# A nanobody against a bacterial helical surface

The target is a bacterial protein containing a carboxymuconolactone decarboxylase-like domain. Its site is largely helical and mixes nonpolar side chains with polar and charged ones.

Target sequence: MPRIPTPASIEAAPAASQPMLHAVEKQLGVVPNLFRLVSNSPAALEGYLSLSGALAKGRLPAPTRERIALAVAEVNGCNYCLSAHTYLGKNLAKLDDAEMVANRAGSSNDPKAAAAVRFATKIARDRGHIGDEDLSAVRLAGYDDAQIIEIVQHVALNVWTNYVNEVARTEIDFPVVSARRAA

Starting nanobody: EVQLVESGGGLVQPGRSLTLSCAASGFTISGQWTGWYRQAPGKQRELVAAIGDKKIAYADSVKGRFTISRDNAKNSIYLQMNSLRPEDTALYYCALMVFRFEDFTIYLDYYWGQGTQVTVSS

Backbone model:
Amino acid sequence: MPRIPTPASIEAAPAASQPMLHAVEKQLGVVPNLFRLVSNSPAALEGYLSLSGALAKGRLPAPTRERIALAVAEVNGCNYCLSAHTYLGKNLAKLDDAEMVANRAGSSNDPKAAAAVRFATKIARDRGHIGDEDLSAVRLAGYDDAQIIEIVQHVALNVWTNYVNEVARTEIDFPVVSARRAA
Amino acid sequence: EVQLVESGGGLVQPGRSLTLSCAASGFTISGQWTGWYRQAPGKQRELVAAIGDKKIAYADSVKGRFTISRDNAKNSIYLQMNSLRPEDTALYYCALMVFRFEDFTIYLDYYWGQGTQVTVSS
Repeated sequence: MPRIPTPASIEAAPAASQPMLHAVEKQLGVVPNLFRLVSNSPAALEGYLSLSGALAKGRLPAPTRERIALAVAEVNGCNYCLSAHTYLGKNLAKLDDAEMVANRAGSSNDPKAAAAVRFATKIARDRGHIGDEDLSAVRLAGYDDAQIIEIVQHVALNVWTNYVNEVARTEIDFPVVSARRAA
Repeated sequence: EVQLVESGGGLVQPGRSLTLSCAASGFTISGQWTGWYRQAPGKQRELVAAIGDKKIAYADSVKGRFTISRDNAKNSIYLQMNSLRPEDTALYYCALMVFRFEDFTIYLDYYWGQGTQVTVSS
């Protein structure tokens, strides 16, 4: 099914990826298929964890990071990412169904988060070619320069996982959620 | 302050053995991944072996020749290197790999020693 081989077990992955995969299993109780697939490249797996970890120390709230993930996954039509982030959004970030529907539509029921999600959606759709009014709107909602840079970086992070999953056709190991944009 | 101090490197003939030691201070290694990396001149740093609480990973190039072990009471890790070959020549680094879970994100911080030189030559 996947177009890139997925190591069948942690022990089948490259040796340099195994500590990272064991850490994922320790924290999540399972190794999601995206991590097993990416582990074919220890450098790519380390880069993903490192960037994600750096952004987790940043100034965007965890629920808003998840909101952006849902919005970007919808723009790019990534069913794996929608499925994973819907599960994680509900169970870890405590986003309710109505909120996640709003996030996928490029908005949020939280007014400040809505500005961030709209900004992220436009960046994803227009490949960064946003207008001055878009930047002004996110500033007026209370995001400072550091947070604006982090929003841009979260868009890129999610585009990266969206692309990996679409290129590889990663097998979905979460309850399935499909993008509204059919091929 | 996390410190990792390697020892045991040296010049040896092919086919001989060395034991590398790494003493950690400022952080308890139990519950974490630790290991040995090496870097030969002109090459990228590569994993040699890593050890967690119940699991060990070895690079294919060293399986059957090298053995990693850990003594949690001494906060130390070891690398027994048997049947050494010229291609094992490198600067060997002890590493502590701290995995944290925060805000639904797993992140990794590495701590490195200064390295100990292993040279295998006739």

All structures and outcomes here are predictions about the interface, and none was tested by experiment. Numbering is sequential along each chain and follows no antibody scheme.

At the start, the binder's CDR1, CDR2 and framework met the target between Glu11 and His22, while CDR3 reached from target Pro19 across to Leu92 and Ala93. Each mutant was made from the best design so far, the current lead, and replaced it only by ranking higher.

## CDR3 and its flanking loops

Ala59 to Glu in CDR2, with Leu108 to Tyr in CDR3, ranked lower. Position 59 only grazed target Ala15 with either side chain. Tyr108 kept the contact with target Met20, reached Leu49 and hydrogen-bonded to Glu46, so the contacts did not explain the decline.

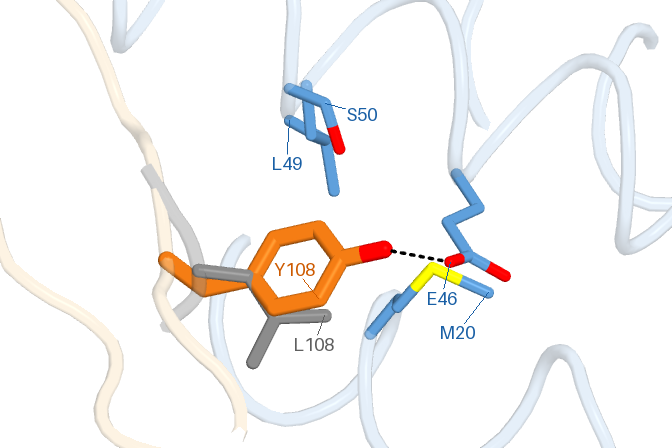
Leu108 (gray) to Tyr (orange), with target Met20, Glu46, Leu49 and Ser50 in blue. The close-ups each come from a single predicted structure, whose polar contacts are dashed; a bond that most other predictions lack is treated as absent in the text.

Tyr107 to Trp left the ranking about the same. Both rings lay against target Gly53 and Lys57, and the larger one found no new partner.

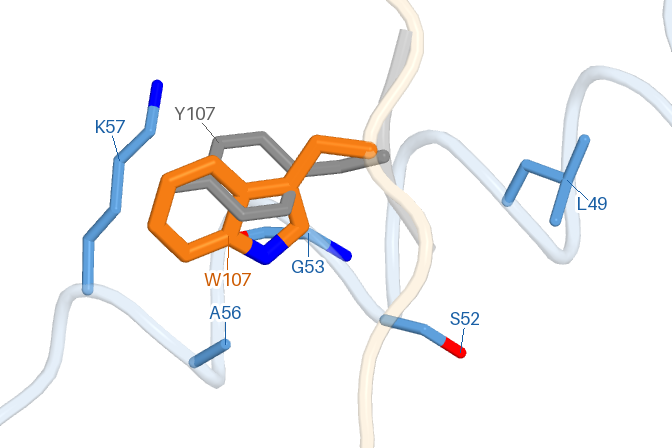
Tyr107 to Trp near target Gly53 and Lys57.

Glu102 to Arg, Phe104 to Gly and Tyr110 to Leu were together computed to be neutral. Arg102 merely brushed target Ala56 and Lys57. Gly104 gave up packing against target Ala62, Leu92 and Ala93, and Leu110 drew back from target Glu46, while binder Ile106 gained target Leu28. Either the two rings contributed little, or gains and losses cancelled.

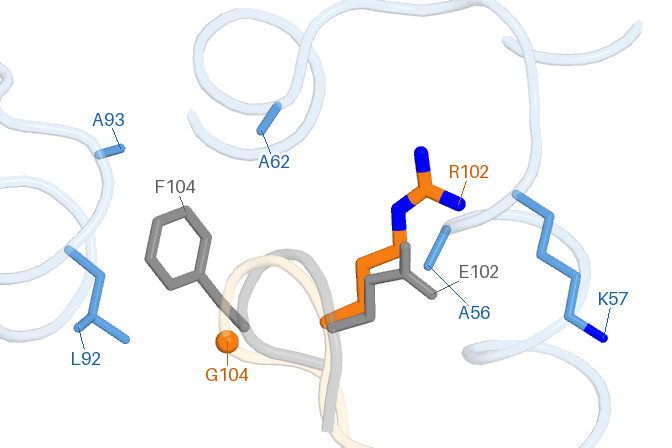
Phe104 to Gly and Glu102 to Arg, with target Ala56, Lys57, Ala62, Leu92 and Ala93.

Trp33 to Ile in CDR1 was predicted to weaken binding greatly. The tryptophan had rested on target Pro19 and His22, and without it the nanobody could not be placed reliably. An indole offers proline and histidine rings a broad, flat face that isoleucine probably could not supply.

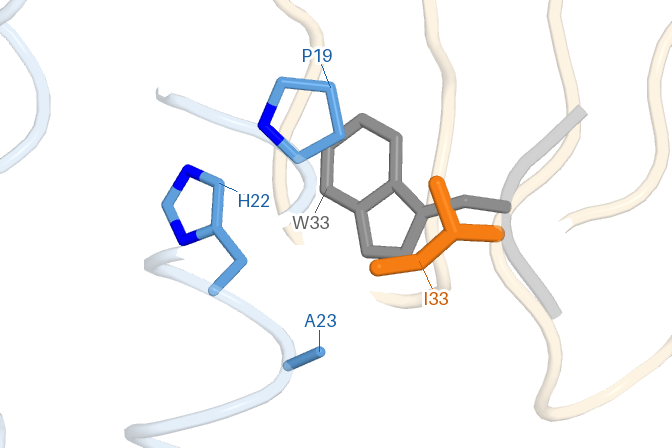
Trp33 to Ile beside target Pro19, His22 and Ala23.

## CDR3 around target Gln27 and Leu92

With Phe101 to Tyr and Thr105 to Ala, the modelled interface improved, and this mutant became the current lead. Phe101 had met only target Gln27, whereas Tyr101 also reached Ala23 and Lys26. Ala105 loosened the threonine's contacts with target Ser52 and Ala56, and binder Ile106 gained target Ala23. This comparison could not apportion the credit.

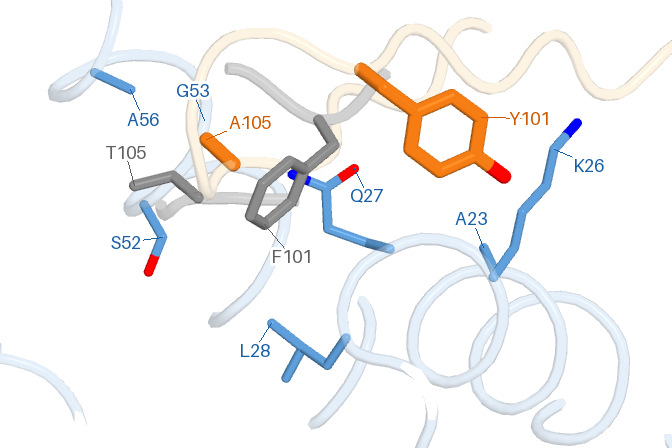
Phe101 to Tyr and Thr105 to Ala, with target Ala23, Lys26, Gln27, Ser52 and Ala56.

Phe104 to Thr with Ile106 to Asp ranked far lower, and no dependable complex emerged. In the current lead, Phe104 touched target Leu92, and Ile106 sat against target Ala23, Val24 and Gln27.

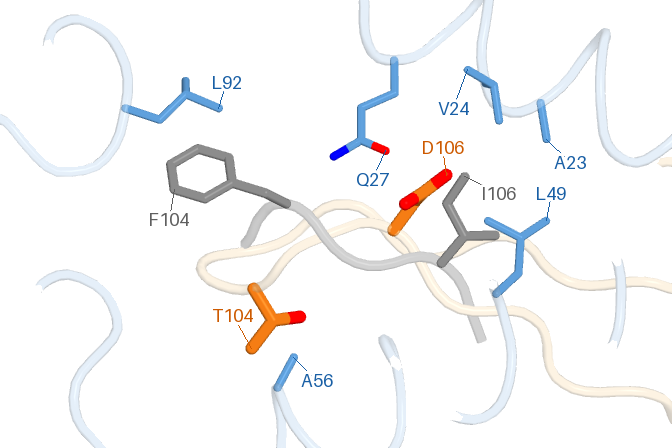
Ile106 to Asp and Phe104 to Thr, with target Ala23, Val24, Gln27 and Leu92.

Phe104 to Thr alone made little difference to the ranking, and the threonine still reached target Leu92. This pointed to Asp106 as the likely cause of the preceding loss, since a carboxylate pays heavily for shedding water against a mostly nonpolar patch.

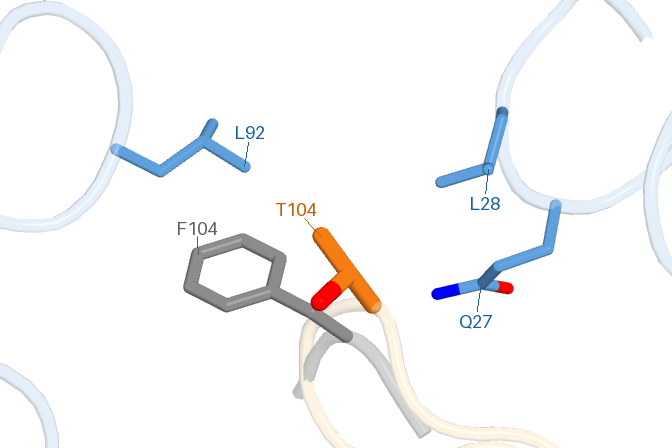
Phe104 to Thr near target Gln27, Leu28 and Leu92.

## Along the target from Ala15 to Gln27

Ala57 to Leu, Phe99 to Val and Tyr110 to Lys were jointly computed to be highly unfavorable. The nanobody shifted, and Val99 met target Ala23 and Val24, leaving Pro19 and Met20, which the ring had covered. Leu57 added target Pro19 and Lys110 formed a salt bridge with target Glu46, but binder Leu47 lost target Ala16 and binder Tyr101 changed partners. The new contacts apparently did not make up for the disturbed fit.

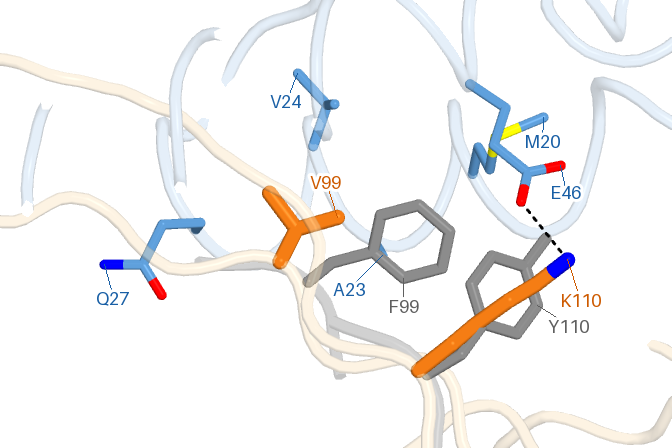
Phe99 to Val and Tyr110 to Lys near target Met20, Ala23, Val24 and Glu46, with the old binder overlaid on the new pose.

Returning Tyr101 to Phe was expected to reduce affinity. The ring kept target Ala23 and Gln27 but lost Lys26, although binder Phe104 and Ile106 gained contacts. With Ala105 unchanged, this isolated a benefit of the tyrosine, whose hydroxyl may suit the polar side chains nearby.

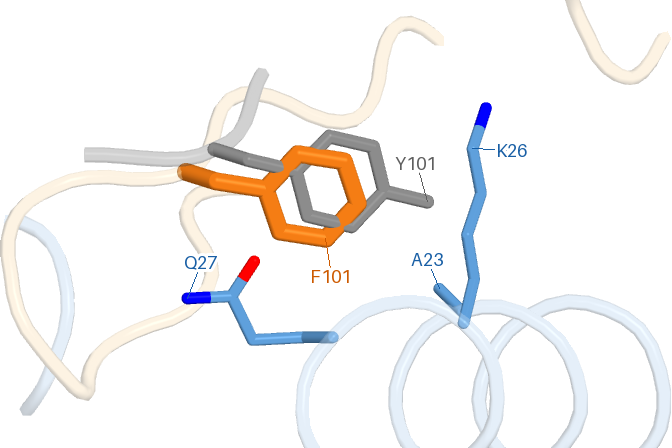
Tyr101 to Phe beside target Ala23, Lys26 and Gln27.

Ile56 to Val with Phe99 to Tyr ranked about level with the current lead. Position 56 stayed at the fringe of target Gln18, and Tyr99 preserved the packing on target Pro19, Met20 and Ala23, suggesting that either ring fitted. Elsewhere, binder Leu108 gained target Leu49, and binder Tyr110 lost target Glu46.

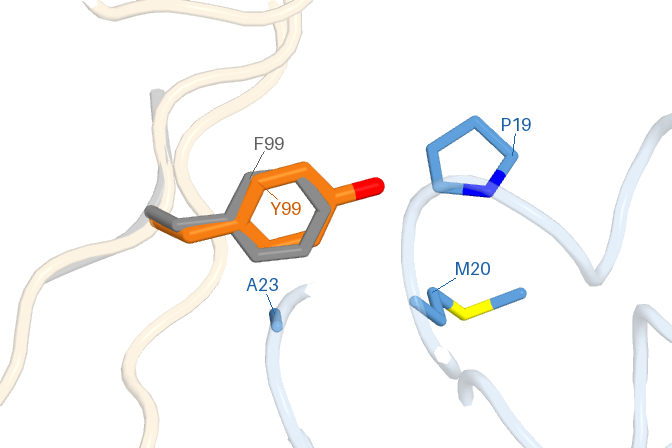
Phe99 to Tyr with target Pro19, Met20 and Ala23.

Ala59 to Val left predicted binding essentially unchanged. Like alanine, valine only skimmed target Ala15, as befits a peripheral position.

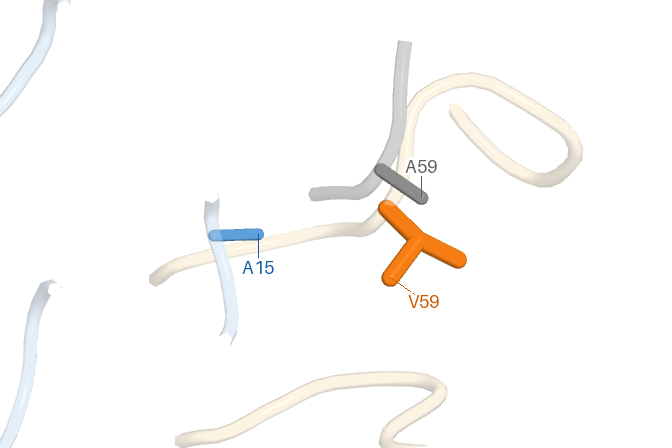
Ala59 to Val near target Ala15.

On combining Ala57 to Asp, Phe99 to Met and Glu102 to Tyr, the modelled interface deteriorated sharply, leaving no credible placement. Ala57 had lain against target Gln18 and Phe99 against target Pro19, Met20 and Ala23, while Glu102 had no consistent partner. The new charge and the lost ring were both plausible causes, but neither was isolated.

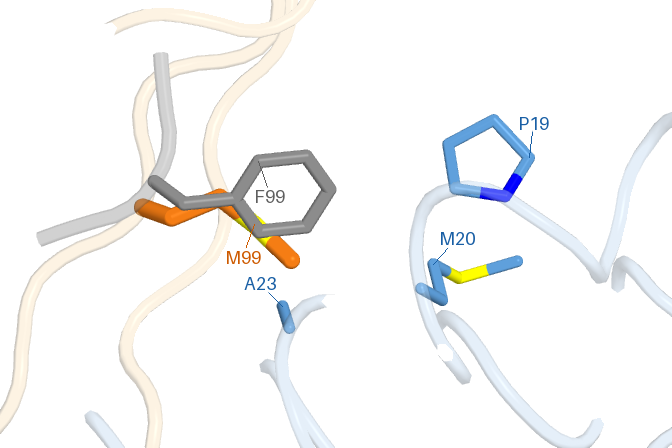
Phe99 to Met with target Pro19, Met20 and Ala23.

## CDR3 around target Ala56 and Arg65

Glu102 to Tyr alone was predicted to strengthen binding and was carried forward. The ring settled against target Ala56 and Lys57, probably using the alanine methyl and the lysine's hydrocarbon stem. The previous loss therefore seemed to involve position 57, position 99 or both. Binder Tyr101 lost target Lys26 here, so that contact appeared dispensable.

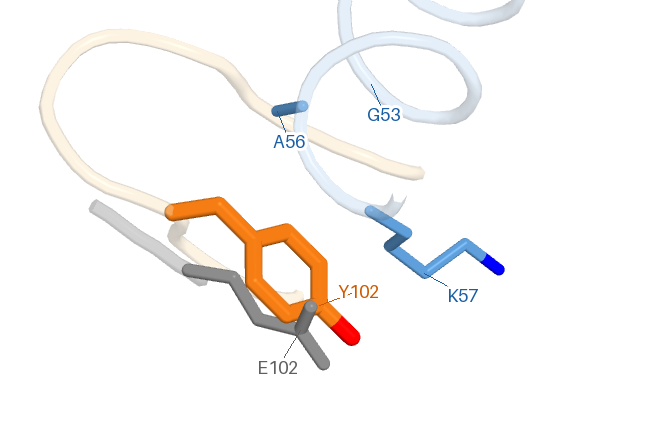
Glu102 to Tyr beside target Gly53, Ala56 and Lys57.

Asp103 to Asn, Phe104 to Leu and Tyr107 to Ser together ranked higher, giving a new current lead. Position 103 exchanged its salt bridge with target Arg65 for side-chain and backbone hydrogen bonds to that residue. It also packed against target Ala56 and hydrogen-bonded to its backbone, something an amide can do as a donor. Leu104 contacted target Ala62 and Ala93 as well as Leu92, and Ser107 kept target Gly53, while binder Tyr101 and Ile106 both lost target Ala23. The hydrogen bonds and the leucine's fit may each have helped, but the gain belonged to the set.

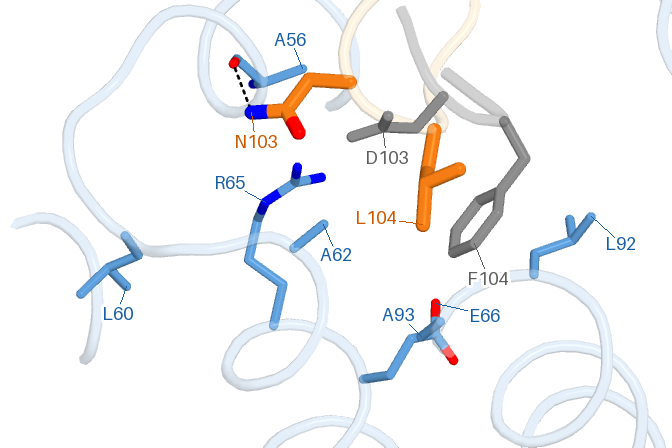
Phe104 to Leu and Asp103 to Asn, with target Ala56, Ala62, Arg65, Leu92 and Ala93.

## Around target Pro19

Ala50 to Tyr in CDR2, with Tyr101 to Leu, was computed to be strongly unfavorable and gave no trustworthy binding geometry. Ala50 had made only slight contact with target Pro19, and Tyr101 had leaned on target Gln27. A bulky ring at 50 may have crowded the interface, though losing the ring at 101 could also have mattered.

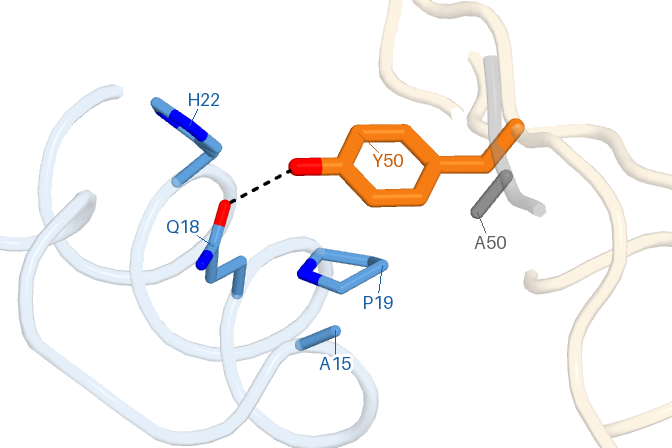
Ala50 to Tyr near target Ala15, Gln18, Pro19 and His22.

Phe99 to Leu was expected to reduce affinity substantially. Leucine kept target Ala23 but traded Pro19 and Met20 for Gln27. Binder Ile106 left target Gln27 for Leu28 and Leu49, and the backbone of binder Gly31 hydrogen-bonded to target Lys26. Hydrophobicity alone seemed insufficient at 99: every mutant without an aromatic ring there ranked far lower, although only this one isolated the position.

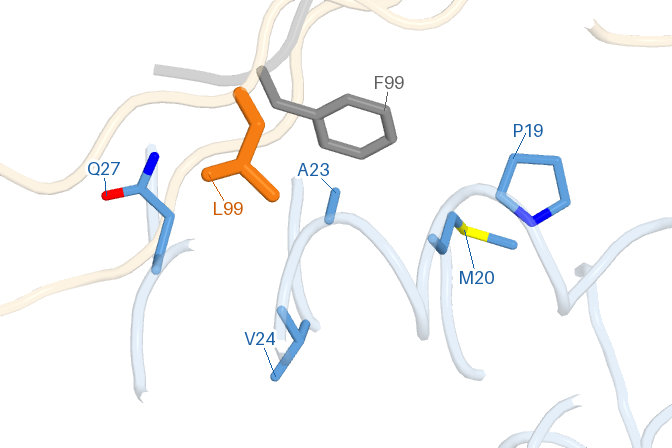
Phe99 to Leu with target Pro19, Met20, Ala23, Val24 and Gln27.

## The whole interface

The best design carried Phe101 to Tyr, Glu102 to Tyr, Asp103 to Asn, Phe104 to Leu, Thr105 to Ala and Tyr107 to Ser, all in CDR3. It ranked far higher than the start, and its interface was predicted with confidence.

Final nanobody: EVQLVESGGGLVQPGRSLTLSCAASGFTISGQWTGWYRQAPGKQRELVAAIGDKKIAYADSVKGRFTISRDNAKNSIYLQMNSLRPEDTALYYCALMVFRYYNLAISLDYYWGQGTQVTVSS

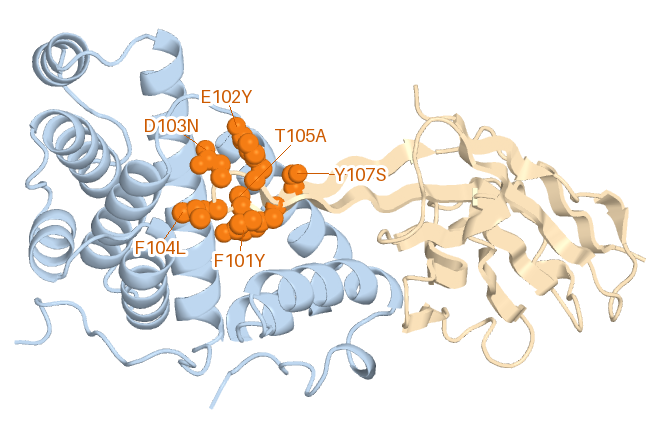
The final complex, with the target pale blue, the binder pale orange and the substituted side chains as orange spheres.

The predictions favor an aromatic core around target Pro19, with tryptophan at binder position 33 and phenylalanine or tyrosine at 99. They also favor tyrosine at 101 against target Gln27, tyrosine at 102 against target Ala56 and Lys57, and probably a nonpolar residue at 106 beside target Val24. Binder Asn103, hydrogen-bonded to target Ala56 and Arg65, is favored in company with Leu104 and Ser107. Binder positions 56, 59, 104 and 107 tolerate some variation.

The clearest things to avoid are aliphatic replacements for the rings at 33 and 99, followed by a negative charge at 106. Enlarging binder Ala50 or Ala57 is suspect, though it was only tried alongside other substitutions.